The target is a cupin domain-containing protein of the (S)-ureidoglycine aminohydrolase type from a Marinimicrobia bacterium, possibly just one domain of it: MELTTLNMYSWPIWSCEVSEFPWTYSDKETCFILEGKVIVTTDHEEVTIGPGDFIVFPKGLSCRWRVLKPIRKHYSFE

The starting binder is a nanobody of 124 residues: DVQLVESGGGLVQPGGSLRLSCAYSGSSFRLLYVDWYRQAPGKERELVAGIRRLTPNSADSTNYADSVKGRFTISRDSAKNTVYLQMNSLKPEDTAVYYCNALVLQGGQLYLYWGQGTQVTVSS

In silico complex, binder last:
């Protein structure tokens, strides 16, 4: 078994204003939400995401983002 | 400490089936995802399948590499702290060491764990 500690605060920050758009993940994304509010709708569920949330979007996920408050997040793609 | 243990590998004929298990253990952690990777001799490690919940209250969300779609199924039994990879219609090309990989949130920190691997051999 092998362990690696990840420093998410060294990851770049992405920002997005109030908007609504479809998105398909070509690569897995791990992110930590600093600010904002977004509703992410997939084929199977609707999730609300806000400050303090850790979320991993799987490779291949098709979804719709509905940004209700301007978002800021640390993120990393694989 | 979080630990990951793979099991269920072995020798199987083409067209056969195996079920791999990734058992996880530990205290005071949140499992963000589990992925299965495989690595054949002389090749790079590749993603096979993944399972996660987008939020703690979400249903499981799964993804698969194109080469295994329709043949492999990833699933999770939270009561047993185990993620399974059901592998059907196995081909010689599926021969590899299979690793479970997990991203864990513990104490406000993210940790990436790799299991030790389990060998799958598909051969006559």
């Amino acid at each position: 078994m092998e362990l690696t500690t990840l420093n998410m605060y060294s990851w770049p920050i992405w920002s997005c204003e109030v908007s609504e758009f479809p998105w398909t993940y070509s690569d897995k994304e791990t992110c930590f939400i600093l600010e904002g509010k977004v509703i992410v709708t997939t084929d199977h569920e609707e999730v609300t995401i806000g400050p303090g949330d850790f979320i991993v979007f799987p490779k291949g996920l098709s979804c719709r983002w509905r940004v209700l408050k301007p978002i800021r997040k640390h993120y990393s793609f694989e | 400490d979080v630990q990951l243990v793979e099991s269920g590998g072995g020798l199987v004929q083409p067209g056969g089936s195996l079920r791999l298990s990734c058992a996880y253990s530990g205290s005071s952690f949140r499992l963000l995802y589990v992925d299965w990777y495989r690595q054949a001799p002389g090749k790079e490690r590749e993603l096979v399948a993944g399972i996660r919940r987008l939020t703690p209250n979400s249903a499981d969300s799964t993804n698969y590499a194109d080469s295994v779609k329709g043949r492999f199924t990833i699933s999770r039994d939270s009561a047993k702290n185990t993620v399974y990879l059901q592998m059907n219609s196995l081909k010689p090309e599926d021969t590899a060491v299979y690793y479970c990989n997990a991203l864990v949130l513990q104490g406000g920190q993210l940790y990436l764990y790799w299991g030790q691997g389990t060998q799958v051999t598909v051969s006559s």

The site is mostly strands and their adjoining loops. CDR3 and the framework residue after it run alongside the target's N-terminal strand, with backbone hydrogen bonds from binder L110, L112 and W114 to target L6, T4 and E2, respectively. CDR1 meets target K28, F54 and V56, while CDR2 reaches target E45, V47, F57 and P58. Residues are numbered sequentially, not by an antibody scheme.

All the structures and binding effects here are computed, and none is measured. Each mutant is made from and compared with the reference, the best design so far.

R52V, in CDR2, is predicted to be helpful and becomes the reference. The arginine lies against target P58 alone, whereas valine touches both V56 and P58, suggesting that this nonpolar patch suits a hydrophobic side chain better than a long, charged one. Elsewhere, binder S61 gains contact with P58 and binder Q109 bonds to the backbone of target L6, while binder L32 leaves target F54 and binder Y33 loses its hydrogen bond to target K28.

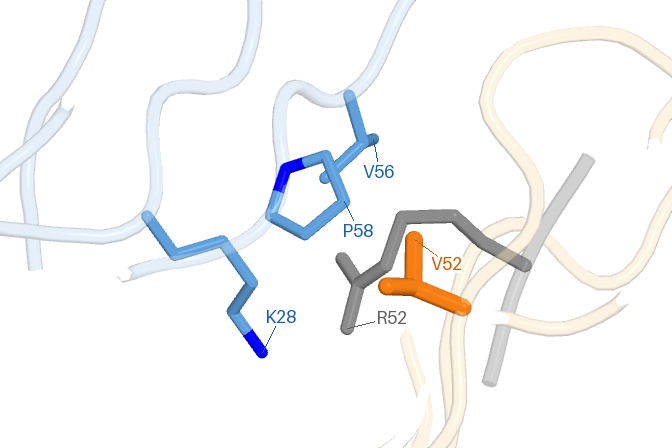
R52V, with the old side chain in gray, the new one in orange and target K28, V56 and P58 in blue. The close-ups each come from a single predicted structure, whose polar contacts are dashed; the description keeps to bonds found in a majority of the models.

V52G with L112P is computed to be strongly unfavorable. Glycine gives up the contacts with target V56 and P58. Proline still touches target L6 but has no amide hydrogen, and the backbone bond to target T4 disappears, along with those from binder W114 and Q109 to the same stretch. Either the bare patch or the frayed strand pairing could be responsible.

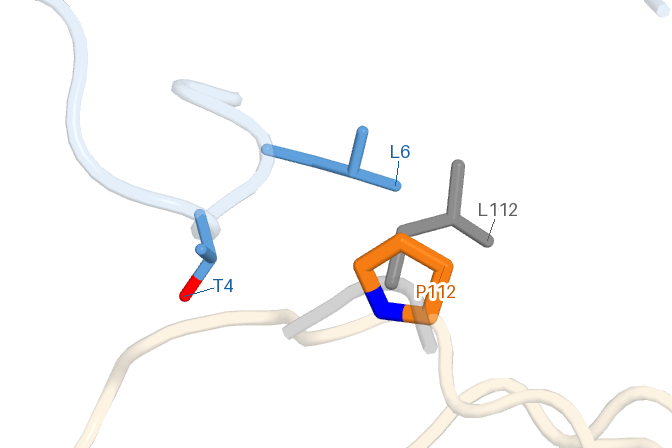
L112P beside target T4 and L6.

S58R is predicted to be harmful. The CDR2 serine hydrogen-bonds to target E45, and arginine instead lies against that glutamate and forms a salt bridge. That looks like a gain, so the contacts do not explain the result, although immobilizing a long, flexible side chain may cost more than the ion pair returns.

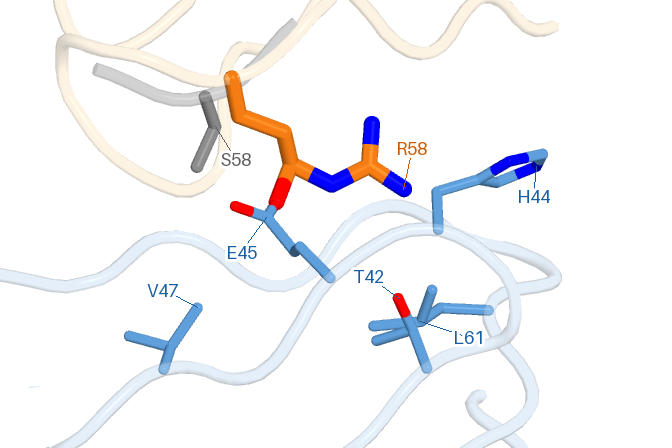
S58R with target E45 and nearby T42, H44, V47 and L61.

Y111D is predicted to be harmless but no improvement, and the reference stays. The tyrosine rests on target L3 and T5; aspartate keeps the L3 contact and hydrogen-bonds to T5, while binder Q109 loses its bond to target L6. An aromatic ring appears dispensable at this CDR3 position.

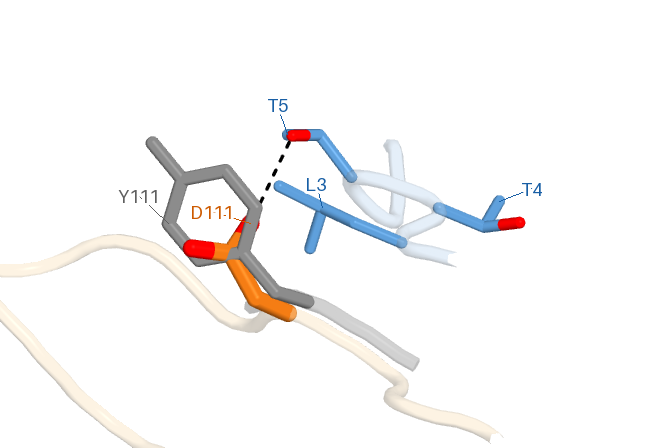
Y111D alongside target L3, T4 and T5.

Together, S58G and L105F are computed to be very unfavorable. Glycine loses the hydrogen bond to target E45, and phenylalanine sits on target F54 just as leucine does, finding no new partner. Binder Q109 also comes away from target T5 and L6. The missing hydroxyl, a looser CDR2 or the bulkier ring might each contribute.

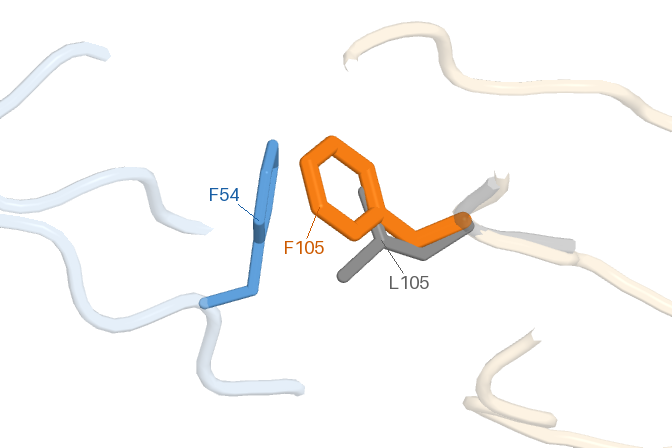
L105F next to target F54.

The CDR3 substitution L110P is predicted to be harmful. The backbone bond to target L6 survives, as it can if residue 110 supplies the carbonyl. Proline keeps target F54 and picks up L6 and M8, but no longer reaches W11, and neighboring binder Q109 loses its hold on target T5 and L6. Leucine's reach, or its freer backbone, probably matters here.

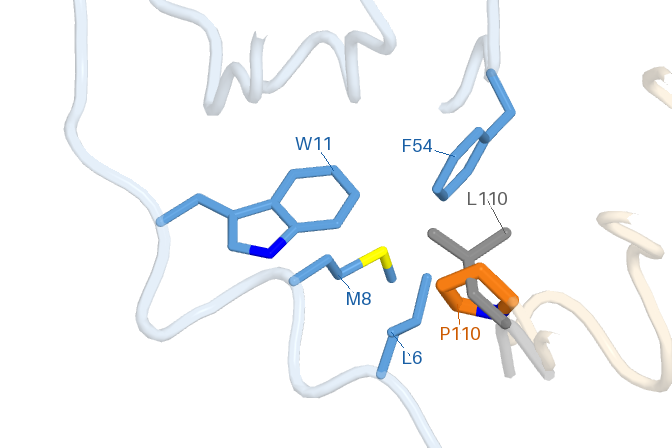
L110P among target L6, M8, W11 and F54.

D35Q, on its own, is computed to be strongly unfavorable. The CDR1 aspartate forms a salt bridge with target K28, which glutamine reduces to a neutral hydrogen bond, and binder L112 also slips off target L6. Removing a negative charge near target E78 might have brought some relief, so the size of the loss suggests that pairing with the lysine matters much more.

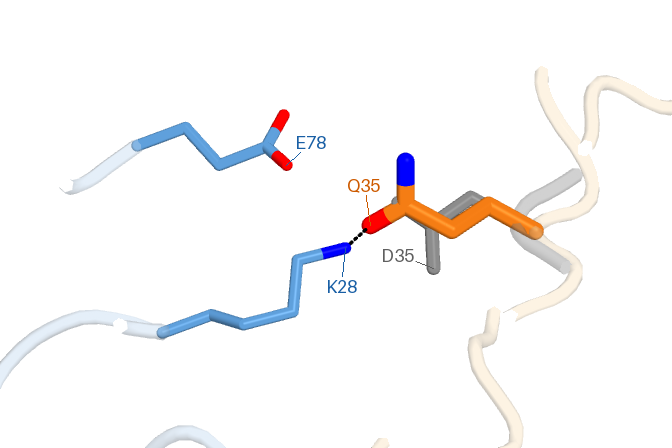
D35Q with target K28 and E78.

Combining V52E with Y113N is predicted to be very harmful. In the reference, the valine covers target V56 and P58, and the tyrosine lies on target M1 and L3. The mutant cannot be placed reliably on the target, so its contacts are unknown. Putting polar groups on two nonpolar patches at once is a plausible cause.

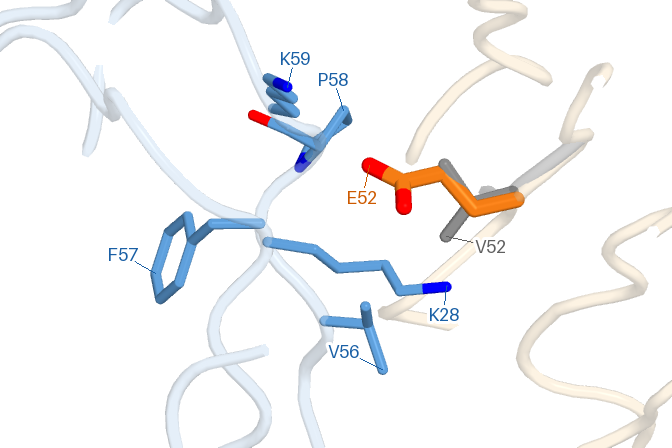
V52E, laid onto the reference pose, near target K28, V56, F57, P58 and K59.

Q109V with L112N is computed to be unfavorable. Valine loses the glutamine's hydrogen bond to the backbone of target L6 and only grazes T5, which binder Y111 also leaves. Asparagine preserves both the backbone bond to target T4 and the contact with L6. The visible losses center on position 109, though the pair does not isolate it.

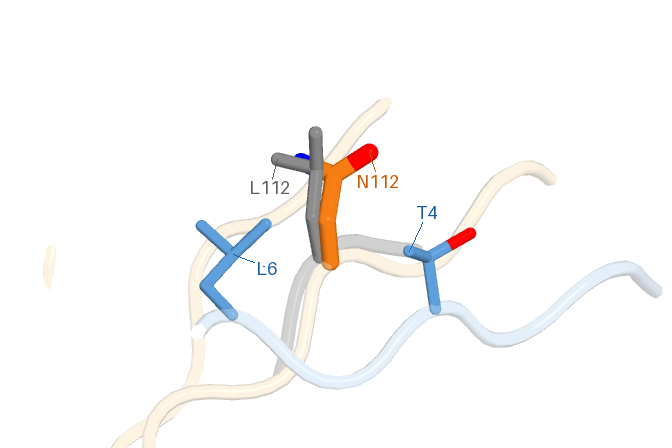
L112N beside target T4 and L6.

The mutant carrying V52S and L103Y is predicted to be very harmful. Serine scarcely reaches target V56 and P58. Tyrosine, by contrast, turns the leucine's marginal contacts with target L6 and T30 into real packing and adds a hydrogen bond to target E78. Either these gains cannot make up for the valine, or the large ring carries a cost of its own.

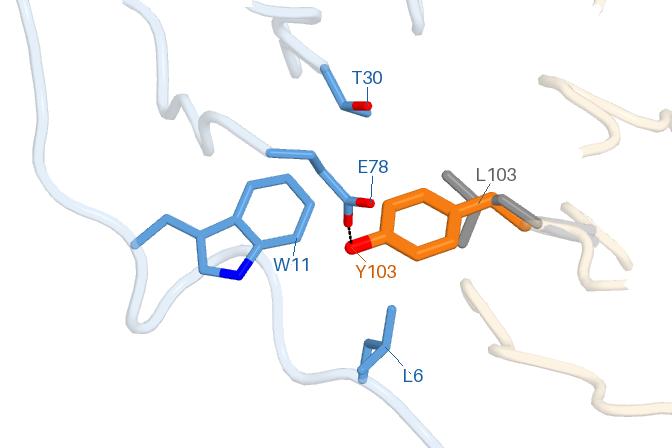
L103Y among target L6, W11, T30 and E78.

D35S plus L112H is computed to be strongly unfavorable. Serine makes no lasting contact, so the salt bridge to target K28 is gone. Histidine keeps the leucine's interactions with target T4 and L6 and adds a hydrogen bond to E78, while binder S61 and Q109 lose contacts. Given D35Q, the missing aspartate is the likelier culprit.

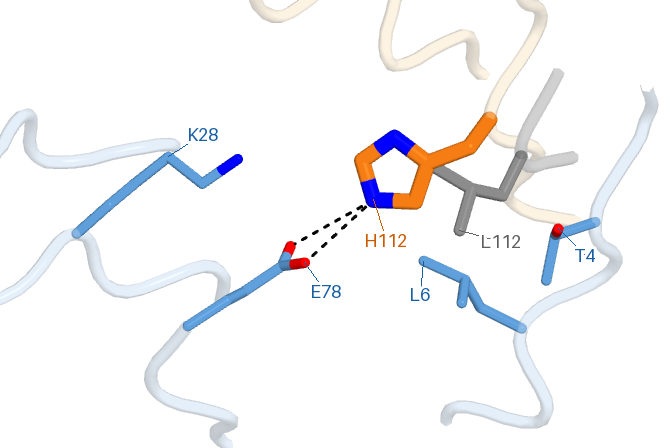
L112H with target T4, L6, K28 and E78.

Pairing D35N with L105I is predicted to be very harmful. Isoleucine maintains the contact with target F54, but asparagine hardly engages target K28, and binder L112 loses target L6. Asparagine is nearly the shape of aspartate, which again points to the charge, although the isoleucine may share the blame.

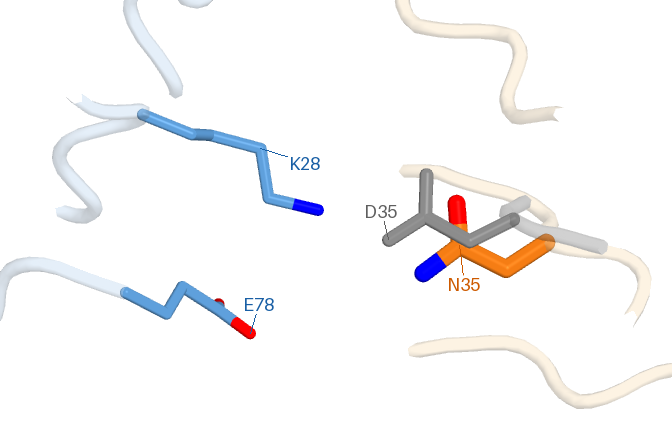
D35N near target K28 and E78.

L54F, in the binder's CDR2, is computed to be unfavorable. Leucine fits against target E45, V47, I55 and F57, and phenylalanine touches all of these plus V40. No lost contact accounts for the outcome; the rigid ring may simply fit the space less comfortably.

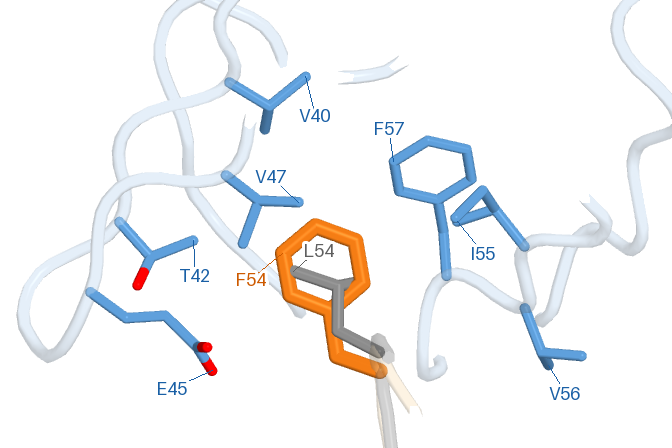
Binder L54F among target V40, E45, V47, I55 and F57.

Y111T with L112K is predicted to be helpful, and both join V52 in the new reference. Threonine keeps target L3 and lets go of T5. Lysine retains the backbone bond to target T4 and trades packing on L6 for a salt bridge with target E78, which binder Y33 now also lies against. Since position 111 tolerates losing its ring, the new ion pair is the more plausible source of the gain, but neither substitution is tested alone.

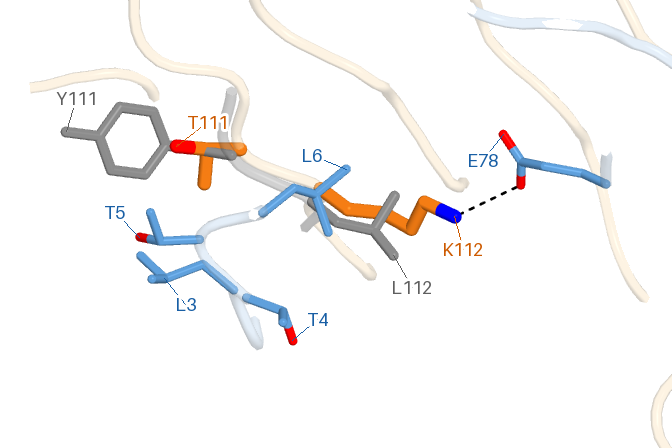
Y111T and L112K with target L3, T4, T5, L6 and E78.

Y33F and V52L together are computed to be favorable, and both are carried into the reference. Phenylalanine stays against target K28 and E78, giving up the hydrogen bond to E78 and the contact with V56. Leucine covers target V56 and P58 and extends to K28. Nearby, binder L54 leaves target E45 and gains a backbone hydrogen bond with V56. Fuller nonpolar packing and that added bond could explain the benefit, which belongs to the pair.

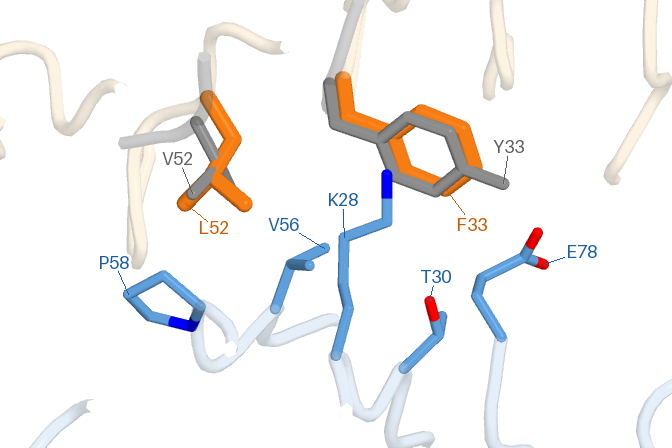
Y33F and V52L with target K28, T30, V56, P58 and E78.

A59Y with L103N is predicted to be very harmful. Where alanine only brushes target E45, tyrosine lies against both H44 and E45. Asparagine, however, loses the leucine's contact with target T30 and finds no steady replacement, and binder L110 comes off target F54. New contacts from binder F33 to target V56 and binder T111 to target T5 evidently do not compensate.

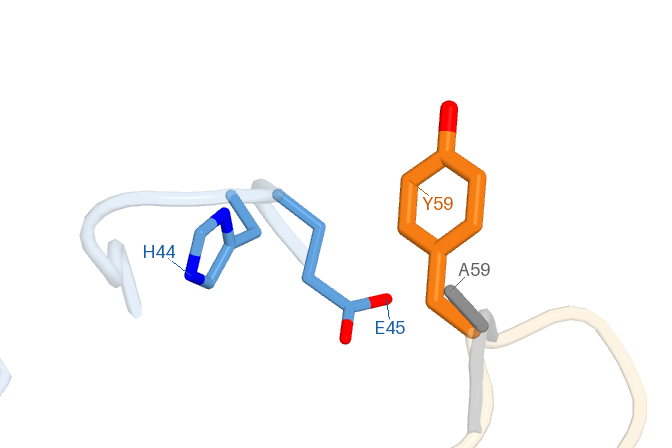
A59Y beside target H44 and E45.

L54M combined with L110W is computed to be strongly unfavorable. Both positions keep their backbone bonds. Methionine holds target F57 and exchanges P58 for E45, tryptophan adds target T30 to all of the leucine's partners, and binder L32 loses target V56. Such modest changes do not readily explain so large an effect, though the indole may crowd its hydrophobic surroundings.

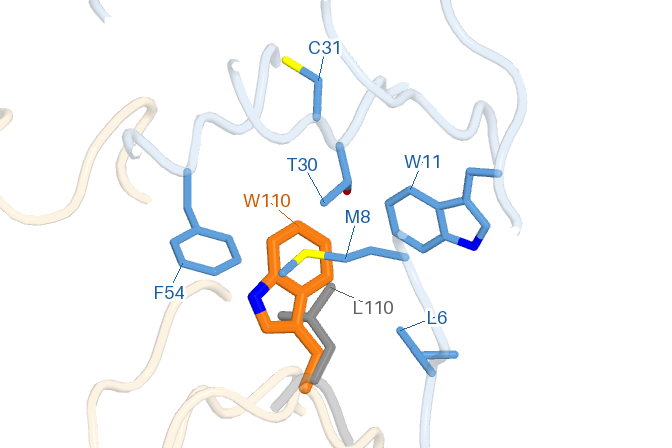
L110W among target L6, M8, W11, T30 and F54.

L103N with Y113T is predicted to be very harmful. Here the asparagine swaps packing on target T30 for a hydrogen bond to E78, while threonine loses the tyrosine's seat on target M1 and L3 and merely skims E2 and L3. Binder K112 gains target L6, and binder L110 loses target M8. Both substitutions remove nonpolar contact, and both positions figure in other damaging pairs, so their shares cannot be separated.

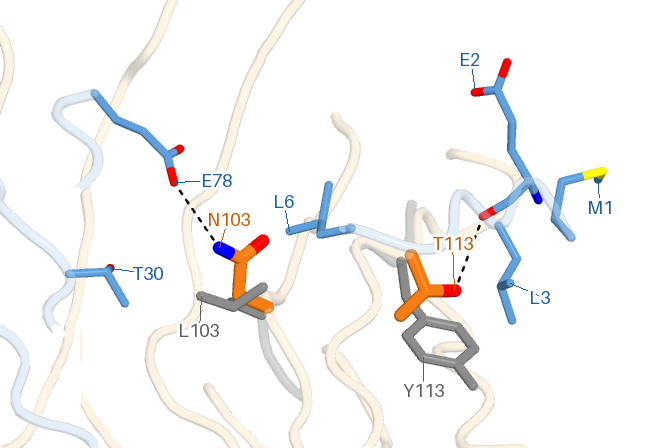
L103N and Y113T with target M1, E2, L3, L6, T30 and E78.

The best design differs from the start by Y33F, R52L (by way of valine), Y111T and L112K. It is predicted to be a far better binder than the starting nanobody, and its interface is modelled with confidence.

Its sequence is: DVQLVESGGGLVQPGGSLRLSCAYSGSSFRLLFVDWYRQAPGKERELVAGILRLTPNSADSTNYADSVKGRFTISRDSAKNTVYLQMNSLKPEDTAVYYCNALVLQGGQLTKYWGQGTQVTVSS

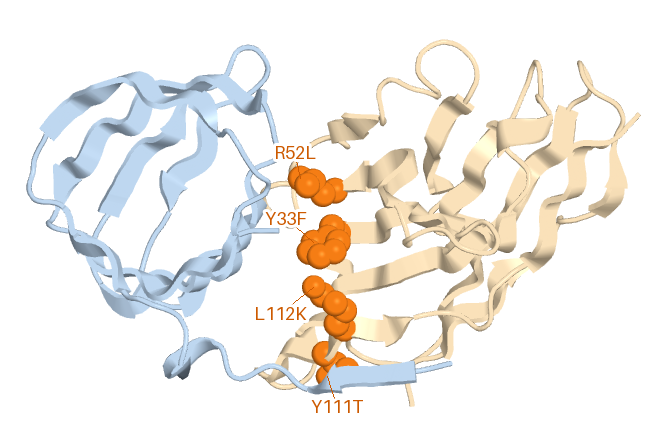
The final complex, with the target in pale blue, the binder in pale orange and the side chains that differ from the start as orange spheres.

Against this target, the predictions favor a binder that pairs with the N-terminal strand through the backbone of positions 110, 112 and 114. Along that stretch they favor glutamine at 109 to bond with target L6, leucine at 110 among target L6, M8, W11 and F54, and probably lysine at 112 facing target E78 and tyrosine at 113 over target M1 and L3. Position 111 accepts small polar residues.

The clearest single preference is for aspartate at binder position 35, opposite target K28. Around it the predictions favor nonpolar packing: an aliphatic residue at 52 over target V56 and P58, best as leucine together with phenylalanine at 33, and leucine at 54 against target F57. The best design also keeps serine at 58 for target E45 and leucines at 103 and 105 for target T30 and F54, though those leucines are only ever changed in pairs.

The predictions disfavor neutralizing position 35, putting proline in the paired strand and, on the evidence of double mutants, placing small or polar residues at 52, 103 or 113. Extra bulk is no safe route either: arginine at 58, phenylalanine at 54 and tryptophan at 110 all add interactions with the target, yet each appears in a mutant predicted to bind less well.